Substitution analysis of an antibody Fv designed against TusC

The target is sulfurtransferase complex subunit TusC from a Gammaproteobacteria bacterium.

Target sequence: MANQMQKDENQKILTFVSRTAPYGSNRPQLCLDAALAAAVFGQDVNLVFLGDGVLQLIKDQAPQAISSKPLSSTLETLDLYGIKNIYIDQDSMTKNHLLAEDLVLDGRPAGKEVLSELFENSSAVFNL

Starting Fv, numbered sequentially along each chain: VH: EVQLVQSGAEVKKPGSSVKVSCKASGYTFSDSLISWVRQAPGQGLEWMGVIRVSIDRTNYAQKFQGRVTITADESTSTAYMELSSLRSEDTAVYYCARADLSMYYVLDYWGQGTLVTVSS VL: NFMLTQPHSVSESPGKTVTISCTRSSGIILAMRTQWYQQRPGSAPTTVIYENSKRPSGVPDRFSGSIDSSSNSASLTISGLKTEDEADYYCQSNENFTTHFVFGGGTKLTVL

Here is the predicted structure of the unmutated complex.
Amino acid sequence: MANQMQKDENQKILTFVSRTAPYGSNRPQLCLDAALAAAVFGQDVNLVFLGDGVLQLIKDQAPQAISSKPLSSTLETLDLYGIKNIYIDQDSMTKNHLLAEDLVLDGRPAGKEVLSELFENSSAVFNL
Amino acid sequence: EVQLVQSGAEVKKPGSSVKVSCKASGYTFSDSLISWVRQAPGQGLEWMGVIRVSIDRTNYAQKFQGRVTITADESTSTAYMELSSLRSEDTAVYYCARADLSMYYVLDYWGQGTLVTVSS
Amino acid sequence: NFMLTQPHSVSESPGKTVTISCTRSSGIILAMRTQWYQQRPGSAPTTVIYENSKRPSGVPDRFSGSIDSSSNSASLTISGLKTEDEADYYCQSNENFTTHFVFGGGTKLTVL
């Protein structure tokens, strides 16, 4: 009775854009929590670090800017929680003089063309 | 103006080592990467490795891992490349090239090159 | 690791246009920016294109760079060819956000 094609078509692609610096707000953790919740409910999740959001990824940050567990601990375990499609804005990395060796996770580099295609192919884009 | 001035040509015997210097001027040396690139006669450019000056961190091409050592002396604004256990196929022109950290993927200034000849 | 593949040589007459290709073997070409270097005989390389399509100061506007994502390649185009353009040309990119530099094999441009 069940058709695999019909079940696959109910799956949505949700893209979460994290733009804020660590510390001074809970937006970084809220973005991660929203992305994790979507992944737990079986959605395809893209997580994009853009603007000051790339600063969240730097090694050796202070334990937290919010009341929950350290941001870096959460970031290091995204794959375990089912988030595998992580994108990092190229311009934001170069503006902040950041290299892969400075980051707590591996992400796919994304320039303007890659980001545009990603957003166009998403069912929804959440700017956090 | 940015300049990279390299040490002079060298003739070496197989099994020995060579150390090429690259003196930088005209910019803040610590804000940069220094890459080393070689070119055998009639051949293309071959990346050997790089140093991120401010934190003294190196990244080497796998082919040269274990034979190449890249260092920098911030007090003299000079980078060095040492290649050990020389063979005849190491005969090449060795270039240093700079990248500013804000565009670490662009080698925007190059030294004049240093010919290293390895012969018995 | 990936490779950048260039034609070994190209030739064209003065005043004409030539295009030199640079094809990336794995990963997408847009993942990292592509640079182009010119090397005249006996000289160090100099940058003619950076960040896919930008020209350093002093490089004539007849030099242009482009990306074709469908063929996973970069191209250097030189219009209005002059005999002084006769040189070897190299494309270059990096592994993702790393300091691992990858050069293409080089293309000898002959202006006949």

All structures and binding outcomes described here are computed predictions, and none was measured in an experiment.

(1) VL L30I scores far below the starting design, which serves as the first baseline. In CDR-L1, L30 rests against target E113 and hydrogen bonds through its backbone to target Q90. The variant cannot be placed reliably on the target, so its contacts are unknown. Isoleucine is the same size as leucine but branches closer to the main chain, which may disturb the fit of this loop.

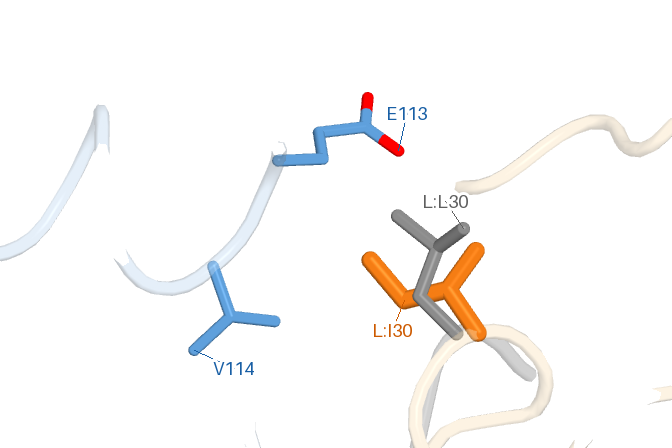
VL L30I beside target E113 and V114, with the old side chain in gray, the new one in orange and target residues in blue. Here and below, any dashes link polar atoms that lie close in one sampled model; only those that persist from model to model count as bonds in the text.

(2) With VH Y105H and VL F97I/T98I, computed binding goes down sharply. In the baseline, VL F97 of CDR-L3 lies against target I88, Q90, M93, L99, A100 and P109 and shares a backbone hydrogen bond with A100. VH Y105 leans on target T94, while VL T98 only grazes target A100. No dependable binding mode emerges for the variant. A smaller, branched residue plausibly fills the phenylalanine site poorly, although the three substitutions are not tested separately.

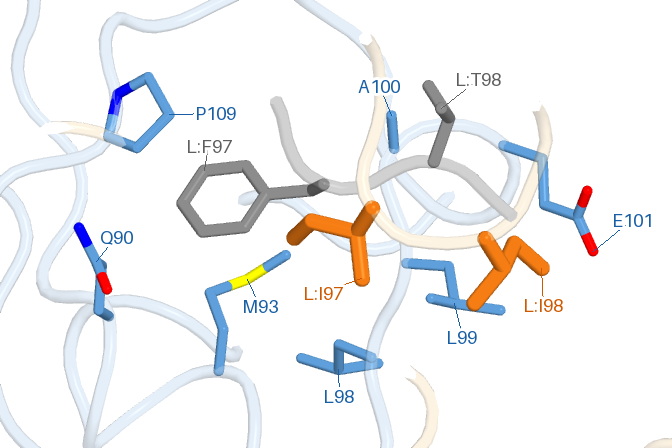
VL F97I/T98I laid onto the baseline pose, with target Q90, M93, L99, A100 and P109.

(3) VH R52Q/S102N/Y104E is predicted to be severely damaging. VH R52 in CDR-H2 forms salt bridges with target E101 and D102 and, like VH Y104, lies against target L99. VH S102 has only marginal contact with target T94 and H97. The position of the variant on the target is uncertain. Glutamine cannot keep the salt bridges, and glutamate exchanges an aromatic ring for a negative charge near an already acidic surface, so either could contribute.

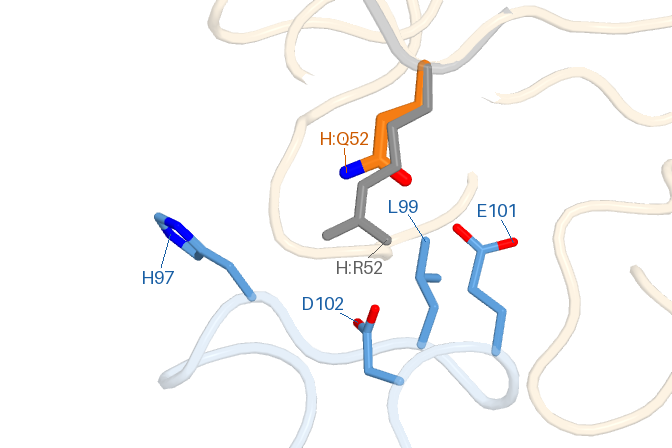
VH R52Q laid onto the baseline pose, with target H97, L99, E101 and D102.

(4) Combining VH S102E with VL A31G/R33Y makes the modelled interface deteriorate greatly. In the baseline CDR-L1, the A31 backbone and R33 both hydrogen bond to target Q90, and R33 also pairs with target D91. VH S102 adds little contact. The variant yields no trustworthy complex. Tyrosine lacks the charge that complements target D91, glycine may loosen the loop, and glutamate adds acid against an acidic target, but their shares in the loss cannot be assigned.

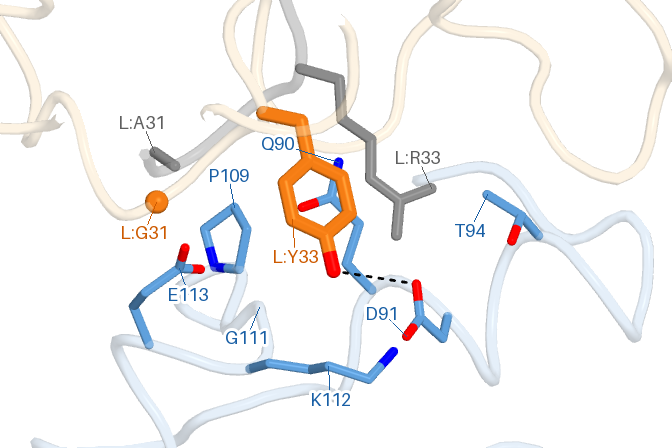
VL A31G/R33Y with nearby target residues, including Q90, D91, T94 and E113.

(5) VH Y105T together with VL N96F/T98S is far inferior by the score. Before substitution, VH Y105 contacts target T94, VL N96 sits against target P109, and VL T98 brushes target A100. The new contacts cannot be read because the variant has no reliable placement. Lost aromatic packing at VH 105 and excess bulk at VL 96 are both possible causes.

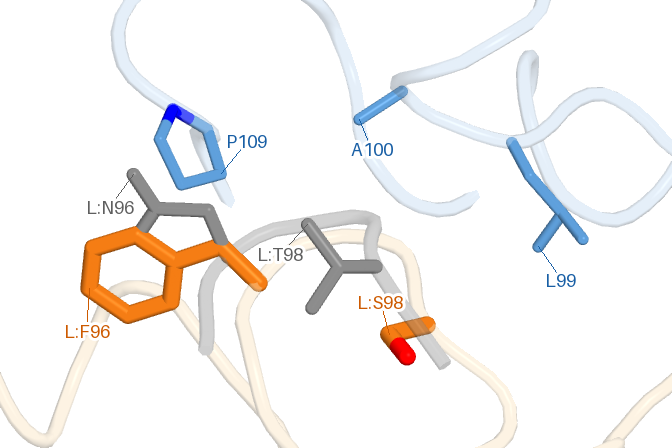
VL N96F/T98S with target L99, A100 and P109.

(6) For VL A31Y/M32V/F97G, computed binding goes down by a wide margin. Baseline VL A31 hydrogen bonds through its backbone to target Q90, which VL M32 just reaches, and VL F97 covers the largely nonpolar patch around target M93 and P109. The variant's binding mode is unresolved. Glycine removes the ring altogether and probably leaves that patch empty, though crowding by the new tyrosine could also matter. The starting design remains the baseline.

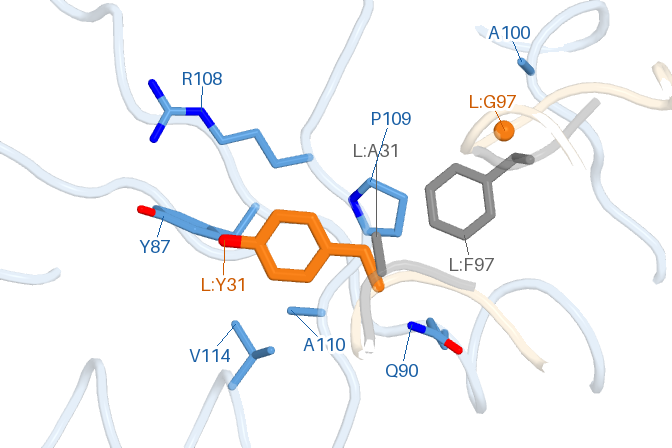
VL A31Y/F97G laid onto the baseline pose, with target residues including Q90, A100, P109 and V114.

(7) VH I55K improves the modelled interface and is carried forward. In CDR-H2, I55 makes only glancing contact with target E101, and the lysine makes similarly light contact with target D102. No salt bridge appears, so direct contacts do not explain the gain. A positive charge may simply suit the surroundings of this acidic pair better than a hydrophobic side chain does.

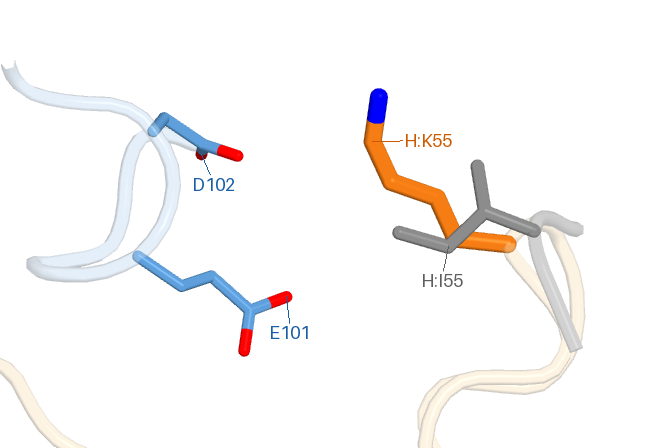
VH I55K with target E101 and D102.

(8) VH R52G scores far below the new baseline. The arginine bridges to target E101 and D102, lies along target L99 and, in this baseline, also hydrogen bonds to the backbone of target H97. Glycine has no side chain to take over these roles, and the Fv no longer settles convincingly on the target. This single substitution isolates the importance of VH R52, and it suggests that the nearby VH K55 cannot stand in for it.

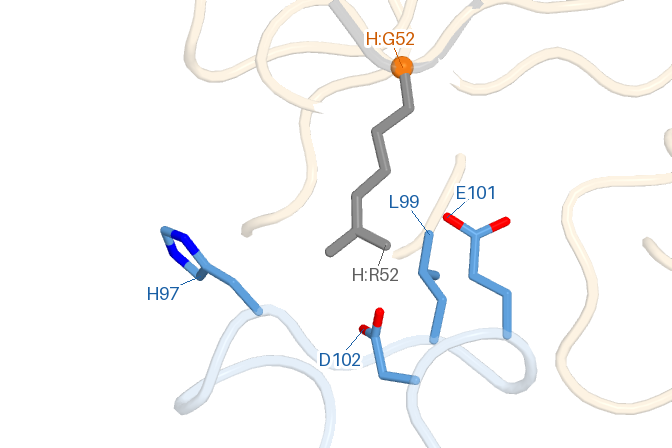
VH R52G laid onto the baseline pose, with target H97, L99, E101 and D102.

(9) VL N96L is predicted to be highly damaging. The asparagine in CDR-L3 sits against target P109, whereas the leucine variant gives no complex firm enough to interpret. A nonpolar residue might seem a good partner for proline, so this contact alone does not account for the result. The compact shape or polar amide of asparagine may support the loop next to VL F97, an inference consistent with variant 5, which includes phenylalanine at VL 96.

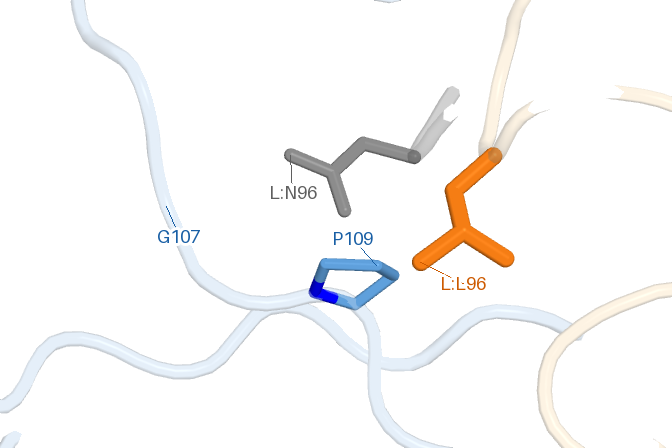
VL N96L with target G107 and P109.

(10) With VL I28R, computed binding goes up, and the substitution joins VH I55K in the baseline. The isoleucine in CDR-L1 has no persistent contact with the target, while the arginine forms a salt bridge with target E117. Its length and positive charge appear to extend the interface to an acidic helical residue that isoleucine cannot engage.

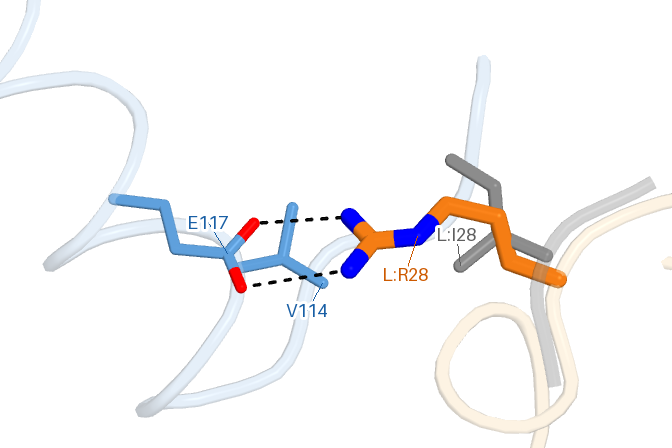
VL I28R with target V114 and E117.

(11) VL R28N is inferior by the score, so arginine is retained. The salt bridge to target E117 disappears, and asparagine finds no lasting contact in its place. Both a hydrophobic residue and a short, neutral polar one thus rank below arginine here, which suggests that charge and reach matter more than polarity alone.

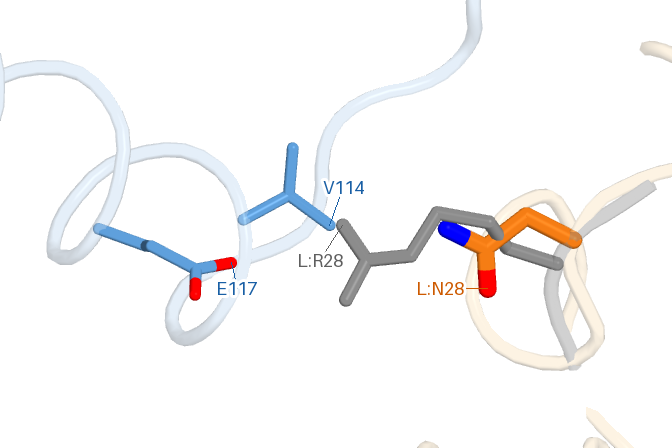
VL R28N with target V114 and E117.

(12) VH S102R is predicted to be tolerated, scoring about level with the baseline, and is not carried forward. The serine in CDR-H3 only skims target T94 and H97, whereas the arginine settles against H97. Elsewhere, the hydrogen bond from VL R33 to target Q90 is lost, and the two changes may offset each other. Unlike VL R28, this arginine gains no acidic partner.

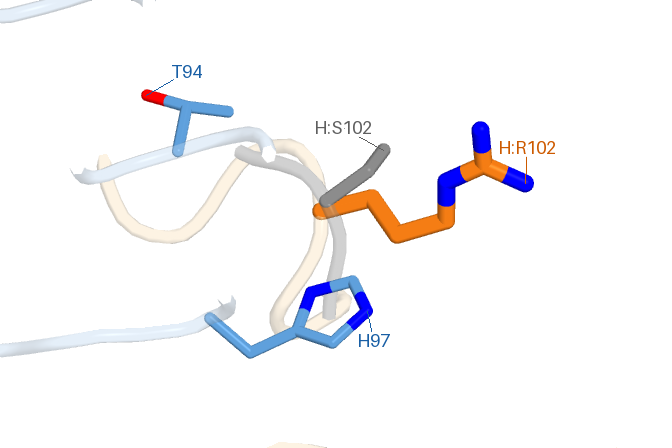
VH S102R with target T94 and H97.

(13) Under VL T98F the modelled interface deteriorates greatly, and the baseline stands. Threonine scarcely reaches target A100, while phenylalanine makes fuller contact with it, so the contacts do not explain the loss. One possibility is that the large ring strains CDR-L3 beside VL F97. The isoleucine and serine tried at this position also belong to low-scoring variants, but other substitutions accompany them.

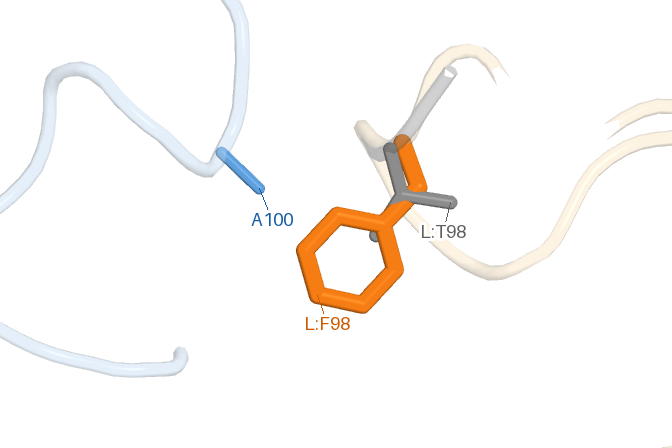
VL T98F with target A100.

(14) VH V53L/M103Y with VL T34V is predicted to be advantageous, and all three substitutions are kept. Neither VH 53 nor VL 34 contacts the target consistently, before or after. VH M103 also lacks a stable contact, and the tyrosine only grazes target T94. The other changes look unfavorable: VL E51 comes close to the like-charged target D91, and VL R33 loses its hydrogen bond to target Q90. The gain may reflect better support of the loops within the Fv, but the contacts do not account for it and no single substitution can be credited.

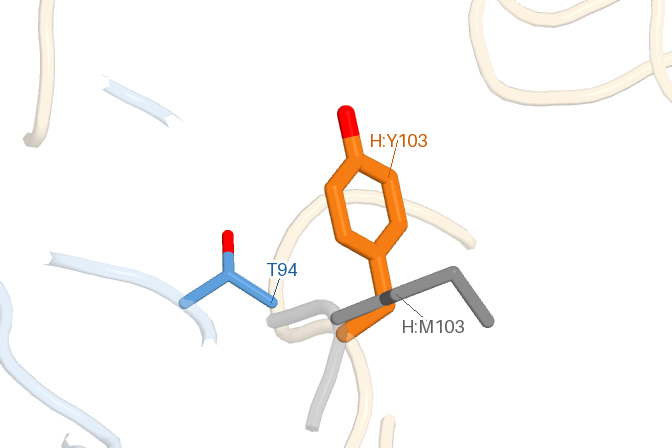
VH M103Y with target T94.

Variant 14 is the best design overall. It carries VH V53L/I55K/M103Y and VL I28R/T34V, scores far above the starting design and has a confidently modelled interface.

Final Fv: VH: EVQLVQSGAEVKKPGSSVKVSCKASGYTFSDSLISWVRQAPGQGLEWMGVIRLSKDRTNYAQKFQGRVTITADESTSTAYMELSSLRSEDTAVYYCARADLSYYYVLDYWGQGTLVTVSS VL: NFMLTQPHSVSESPGKTVTISCTRSSGRILAMRVQWYQQRPGSAPTTVIYENSKRPSGVPDRFSGSIDSSSNSASLTISGLKTEDEADYYCQSNENFTTHFVFGGGTKLTVL

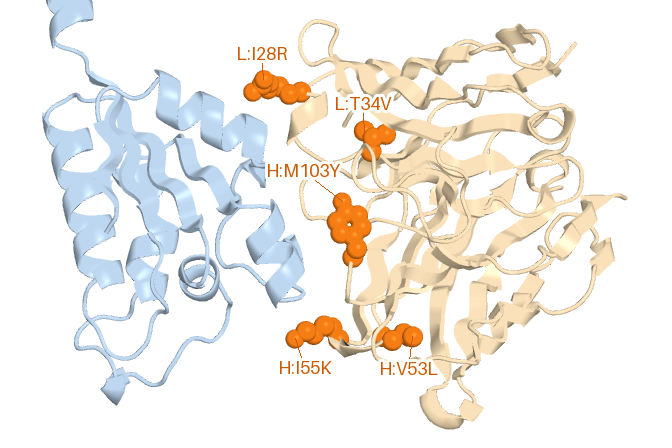
The whole final complex, with the target in pale blue, the Fv in pale orange and the side chains that differ from the start as orange spheres.

Against this surface of TusC, the predictions favor an aromatic anchor flanked by well-placed positive charges. In the final model, VL F97 is that anchor, lying against target I88, Q90, M93, A100 and P109 with a backbone hydrogen bond to A100. Its importance is inferred from these contacts and from combined substitutions only. Around it, VL M32 and N96 meet target P109, VL L30 meets target E113 and V114, and the VL A31 backbone hydrogen bonds to target Q90. VH Y104, VH Y105 and VL T99 cover target L99, while VH L101 and Y104 engage target H97.

Long basic side chains are favored opposite the target's acids: VH R52 at E101 and D102, VL R28 at E117, and VL R33 at D91, with single substitutions supporting the first two. Lysine is also preferred to isoleucine at VH 55, near target D102, whereas arginine at VH 102, with no acidic partner, brings no predicted benefit. The predictions argue against giving up the salt bridges of VH R52, VL R28 and VL R33 or the ring of VL F97. They also disfavor isoleucine at VL 30, leucine at VL 96 and phenylalanine at VL 98. On either side of the anchor, the small polar residues VL N96 and T98 are preferred to added hydrophobic bulk.